Shaping a nanobody against MsrA

A glutamate sits among leucines on a helix of our target, the peptide methionine sulfoxide reductase MsrA from Herpetosiphon. That helix, the following loop and a short strand make up the site. All structures and binding effects here are computed, not measured.

Target: MIERIIVGAGCFWGVEAAFGALAGIVQTQAGYAGGWTEQPSYEDVCAGSTGHAEVVELHVDLTIISLNELLGYFWAMLEPPADPDPQYRAMIICSNAAQLELALASKLAQPQLVDYSVEIKLDLPFYPAEEYHQQCYRKWRDRFERRAKVV

Starting nanobody: QLQLVESGGGLVQAGGSLRLSCTASGSAEVMGWFRQGPGKEREFVASITVGSGRTYYVDSVKGRFTISRDNAKNTLYLQMNSLKSEDTAVYYCAALTLVDGLVTLHWGKGTRVTVSS

Predicted starting complex, target first:
């Protein structure tokens, strides 16, 4: 049972790497969401004129990892109560009402984050980032491991 | 402006029971209970989703406390059984409302529970 959820927790390179390493995450895609423009480029988002945040779309195998467990990792990566920069703001974009209820309940259960603002939205448009942003940490790590190959 | 009014606190002997109530002036997406013991930070106790009725508890109260709602009265309950001295705290009703993606946390004024041994 595969469900889709979109999360933002700062730079999407690090977010994609962290979630992509979890058992039960079958696909990741870095992108932009939460703003008012369509099909923004990375440069547009960095310029601050789009309202979009960096986010990662996650495809989750719920037979391996629960959404509650997944959101536990999300809360743990927020440091220190999130960067106020709109491009890096904390965000959860849910695909259905059940995910929305769960995300709200999960946030309430986080005593360290009671006063920390997180956007929790339903069905916002997701715009994929350019290919060179996808799985960037994994691609970088693979090149490093080849270079570090022992003699 | 969501109003939350708690009641049902008091003095009880260890092993006893209390039932807390919280009446809300409007709708919320999630309601719950927090508590603050002497010299401690406020901690999560339990919550319930208004739509699906899913419940969540901190481990220290599982099996002893039961959260529930009366939808007709818009009232949240916490049944507290097998009370221990460490349950002594001010208990706060909390509610999350969601308006156009904006999450707002609302607090009641609290009700004191004292567990004597």
């Amino acid at each position: 049972m595969i469900e889709r959820i979109i999360v933002g927790a700062g730079c999407f390179w690090g977010v994609e790497a962290a979630f992509g390493a979890l058992a039960g995450i079958v696909q990741t895609q870095a992108g932009y969401a939460g703003g008012w423009t369509e099909q923004p480029s990375y440069e547009d988002v960095c310029a601050g004129s789009t309202g979009h945040a960096e986010v990662v779309e996650l495809h989750v195998d719920l037979t391996i990892i629960s959404l509650n467990e997944l959101l536990g990792y999300f809360w743990a990566m927020l440091e220190p109560p999130a960067d106020p920069d709109p491009q890096y703001r904390a965000m959860i974009i849910c695909s259905n009402a059940a995910q929305l209820e769960l995300a709200l309940a999960s946030k309430l259960a986080q005593p360290q984050l009671v006063d920390y603002s997180v956007e929790i939205k339903l069905d916002l448009p997701f715009y994929p980032a350019e290919e060179y942003h996808q799985q960037c940490y994994r691609k970088w790590r693979d090149r490093f491991e080849r270079r570090a190959k022992v003699v | 402006q969501l109003q939350l009014v708690e009641s049902g606190g008091g003095l009880v002997q260890a092993g006893g029971s209390l039932r807390l109530s919280c009446t809300a002036s409007g709708s919320a997406e999630v309601m719950g209970w927090f508590r603050q013991g002497p010299g401690k930070e406020r901690e999560f106790v339990a919550s319930i989703t208004v739509g699906s009725g899913r419940t969540y508890y901190v481990d220290s109260v599982k099996g002893r406390f039961t959260i529930s709602r009366d939808n007709a009265k818009n009232t949240l309950y916490l049944q507290m059984n097998s009370l221990k001295s460490e349950d002594t705290a001010v208990y706060y009703c909390a509610a999350l409302t969601l308006v156009d993606g904006l999450v707002t946390l609302h607090w009641g004024k609290g009700t004191r529970v004292t567990v004597s041994s």

Residues are numbered sequentially along each chain, not by an antibody scheme. Each round mutates the best design so far and is judged against it.

1. Binder L105 rests against target V114. Is predicted binding up, down or flat after L105N? Up, and we keep it. The asparagine still touches V114 and hydrogen-bonds to target K107, while binder V103 gains a backbone bond with target V118. An amide probably suits the neighboring lysine better than leucine does.

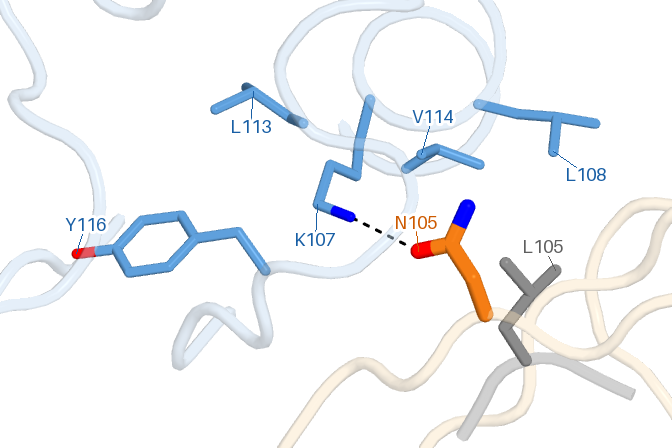
L105N, old side chain gray and new one orange, with target K107, L108 and V114 in blue. Dashes in these pictures mark polar contacts in a single prediction; the text follows the consensus of the predictions, so the two can differ.

2. Binder S52 hydrogen-bonds to target E101 through both side chain and backbone. Does predicted binding rise after S52D? No, it falls sharply, and no reliable pose emerges. The two carboxylates probably repel each other.

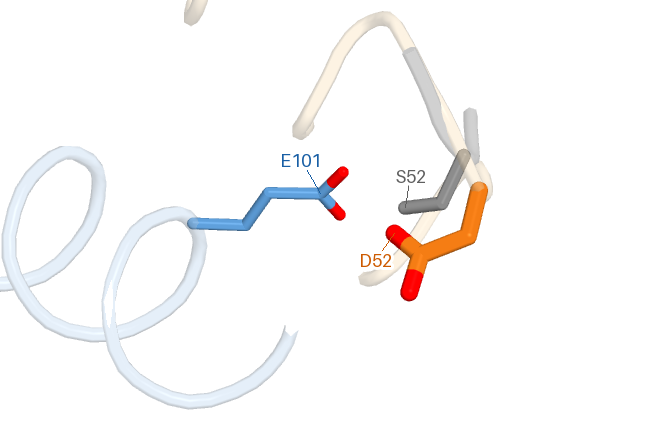
S52D beside target E101.

3. Binder E29 touches target L104, binder G101 pairs backbones with target I120, and binder V103 contacts both, plus V118. Which way does modelled affinity move with E29L, G101W and V103W? Steeply downward. The binder cannot be placed with confidence. Two tryptophans may crowd the strand, but we cannot blame any one mutation.

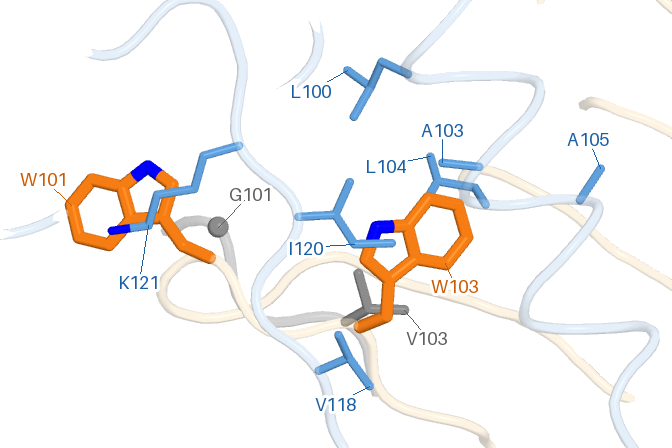
V103W and G101W laid onto the earlier pose, near target L104, V118 and I120.

4. Binder V30 touches target L104, A105 and L108; binder L102 touches target S117; binder V103 meets target L104, V118 and I120. Do V30T, L102K and V103T make a stronger or weaker predicted binder? Stronger, and all three carry forward. T103 adds hydrogen bonds to target S117 and the V118 backbone, T30 loses A105, and K102 only grazes the target. Binder R54 also gains a salt bridge with target E101. The new bonds plausibly help, though this round cannot divide the credit.

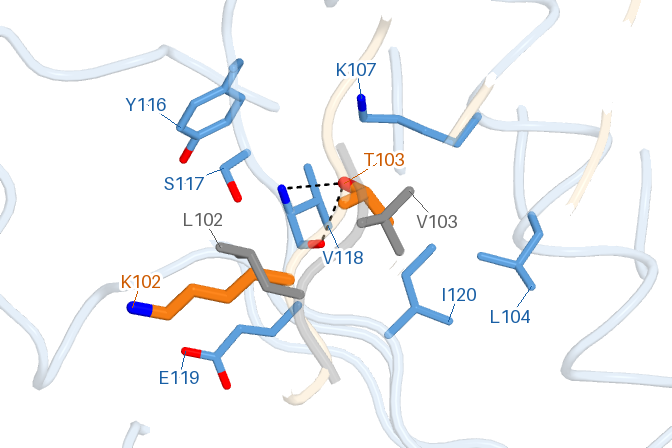
V103T and L102K near target S117, V118, E119 and I120.

5. Binder T49 lies against target E101. Any predicted benefit from T49V? None; it is a serious liability. Valine still touches E101, so the contacts do not explain the loss. Perhaps the carboxylate prefers a hydroxyl neighbor to a methyl.

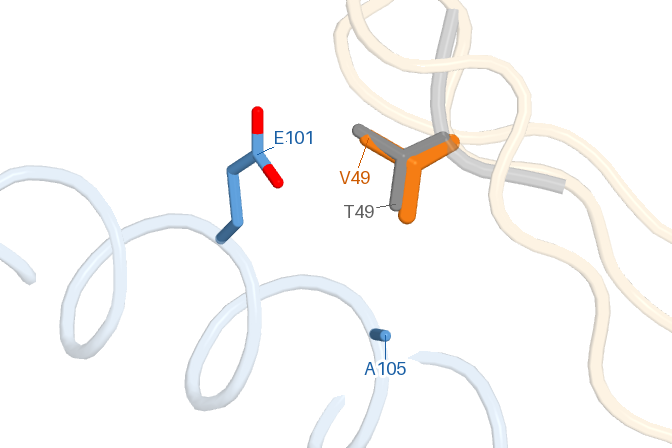
T49V near target E101 and A105.

6. Binder L98 now leans on target L104. Is computed binding up, down or flat after L98D? Far down, with no dependable pose. Burying a charge against leucine is probably costly.

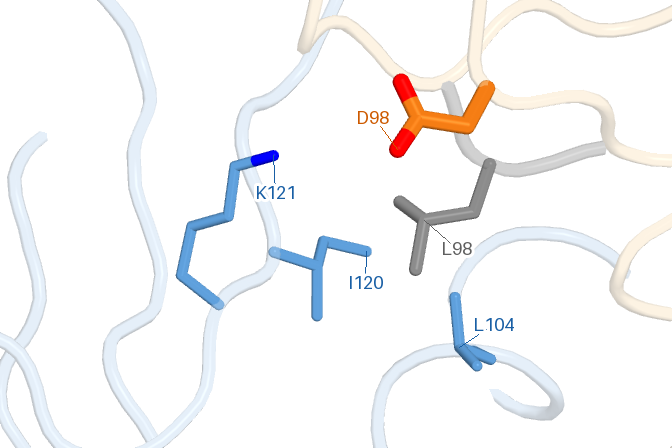
L98D near target L104, I120 and K121.

7. Binder T30 touches target L104 and L108. Does predicted binding rise with the reversal T30V? Yes, it rises, and we keep it. Valine recovers target A105, and binder S52 regains a backbone bond to target E101, although the R54 salt bridge goes. This nonpolar helix face seems to prefer valine, suggesting that round 4 owed its gain to the other mutations.

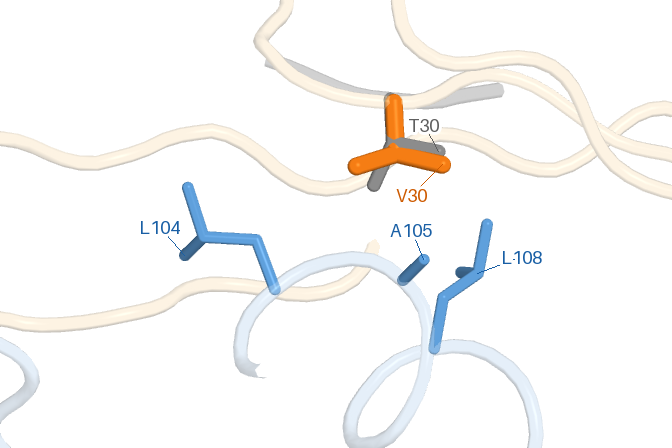
T30V near target L104, A105 and L108.

8. Binder T49 touches target E101, binder A94 grazes target L108, and binder G101 pairs with target I120. Where does expected affinity go with T49D, A94Y and G101K? Sharply downward, leaving no trustworthy pose. Aspartate beside E101 is a suspect, but the effects cannot be separated.

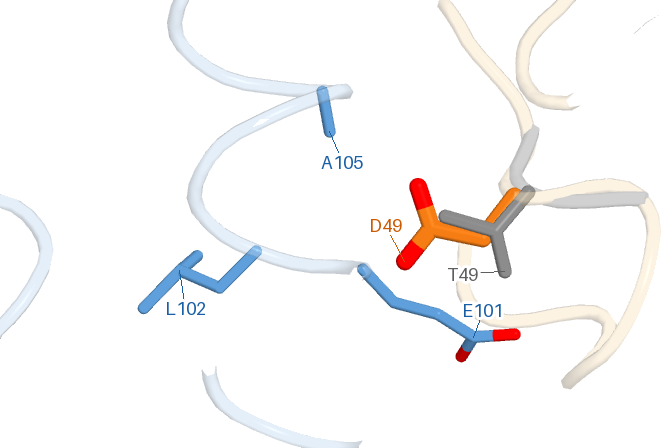
T49D laid onto the earlier pose, near target E101, L102 and A105.

9. Binder Y56 covers target L102 and A105. Is the Y56R variant a stronger or weaker predicted binder? Neither; it is about on par, and tyrosine stays. Arginine keeps only A105, and binder S52 loses its backbone bond to target E101. Neither lost contact appears essential.

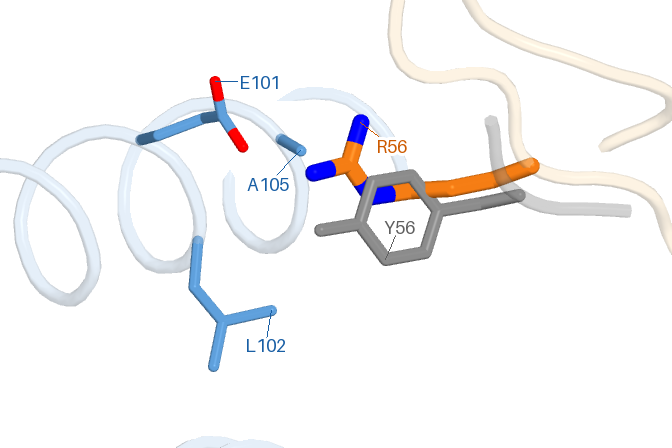
Y56R near target E101, L102 and A105.

10. Binder S52 bonds to target E101, binder L96 touches target L104, K107 and L108, and binder G101 pairs with target I120. Any predicted benefit from S52N, L96E and G101Y? None; together they do great harm. N52 keeps only its side-chain bond, E96 adds a bond to the target L108 backbone, and Y101 reaches target K121. Binder N105 loses its bond to K107. Burying glutamate among leucines may outweigh the new contacts, though no mutation is isolated.

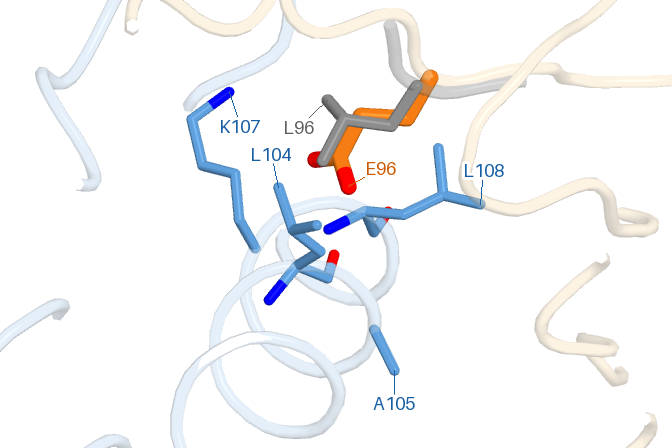
L96E near target L104, K107 and L108.

11. Binder T103 bonds to target S117 and V118 and touches I120. Is modelled binding up, down or flat after T103V? Far down. Valine contacts target L104 and I120 but makes none of those hydrogen bonds. The hydroxyl probably secures the pairing between the chains, which points to V103T as a real contributor in round 4.

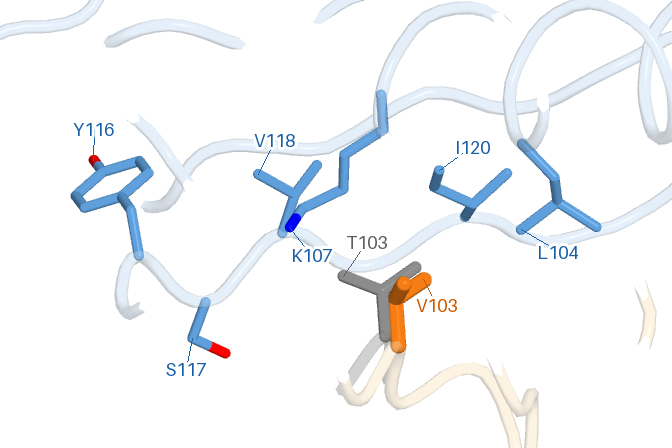
T103V near target L104, S117, V118 and I120.

12. Return to binder L98, resting on target L104. Does predicted binding rise after L98F? No, it drops steeply. The ring keeps L104 and adds target I120, binder T103 gains a bond to target K107, and binder S52 loses its backbone bond. These contacts hardly explain the drop; perhaps the ring fits awkwardly.

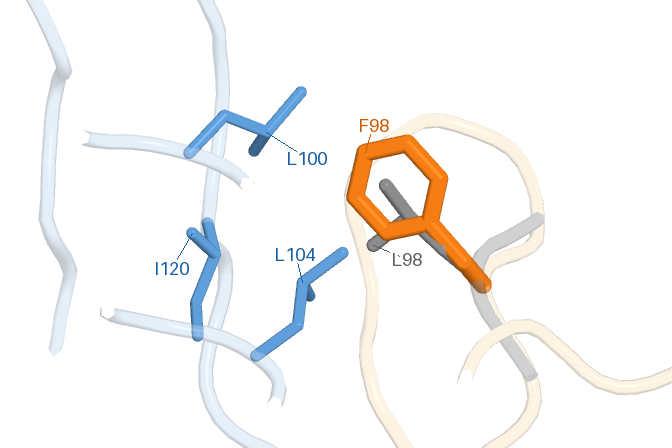
L98F near target L100, L104 and I120.

13. Binder T49 still adjoins target E101. Which direction does computed affinity take with T49I? Downward. Isoleucine keeps the contact, while binder S52 loses its backbone bond. Both valine and isoleucine remove a hydroxyl beside a charge, the likely common cost.

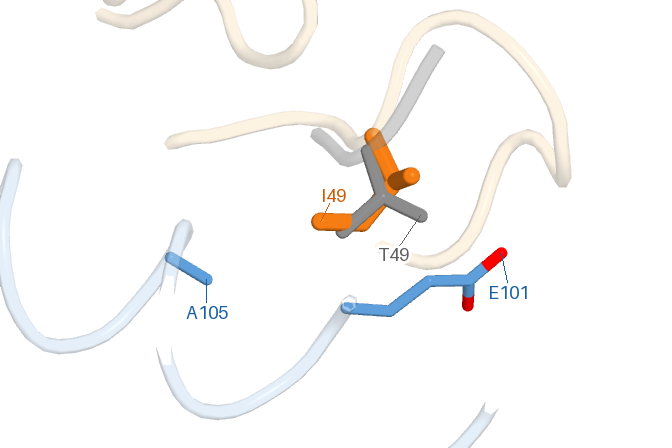
T49I near target E101 and A105.

14. Binder G51 now only brushes target E101. Is G51I predicted to bind more strongly or more weakly? Neither, so glycine stays. Isoleucine also scarcely reaches E101, suggesting that this position lies at the rim.

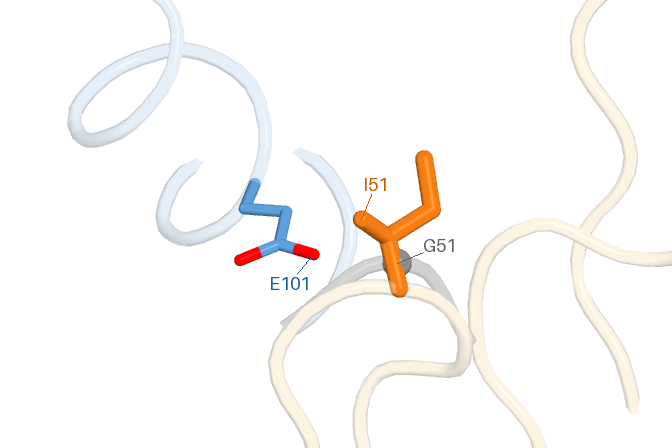
G51I beside target E101.

15. Binder L96 nestles against target L104, K107 and L108. Any predicted benefit from L96I? No real benefit or harm, and leucine stays. Isoleucine touches the same residues, so either nonpolar shape apparently serves.

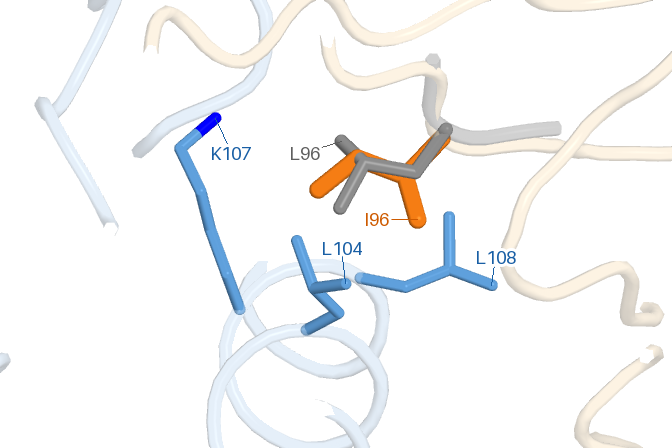
L96I near target L104, K107 and L108.

The best design overall comes from round 7 and carries L102K, V103T and L105N. It is predicted to bind far better than the start, with a confidently modelled interface.

Final nanobody: QLQLVESGGGLVQAGGSLRLSCTASGSAEVMGWFRQGPGKEREFVASITVGSGRTYYVDSVKGRFTISRDNAKNTLYLQMNSLKSEDTAVYYCAALTLVDGKTTNHWGKGTRVTVSS

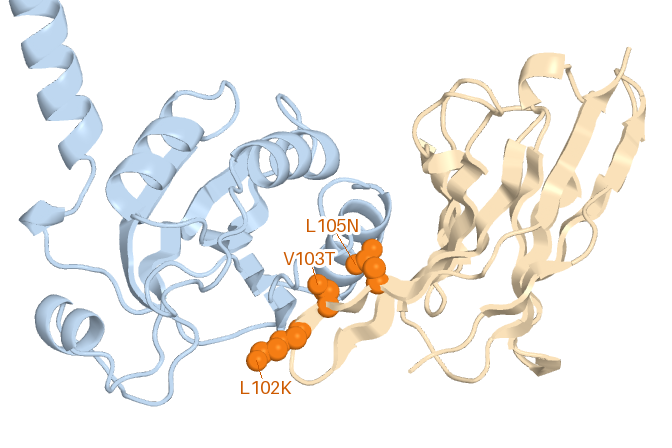
The final complex, target pale blue and binder pale orange, with side chains changed from the start as orange spheres.

So what does this target want? Against its helix face of L104, A105 and L108, the predictions favor aliphatic binder residues: valine at 30, leucine or isoleucine at 96, and leucine at 98. Nearby they favor small hydrogen-bonding side chains, with binder T103 meeting target S117 and V118, and binder N105 meeting target K107. Around target E101, they favor the neutral hydroxyls of binder T49 and S52. Binder positions 51 and 56 each tolerate the one substitution tried.

The predictions argue against aspartate at binder 52 or 98, phenylalanine at 98, and losing the hydroxyl at 49 or 103. Large residues at binder 101 appear only in unfavorable combinations, so their own effect remains unknown.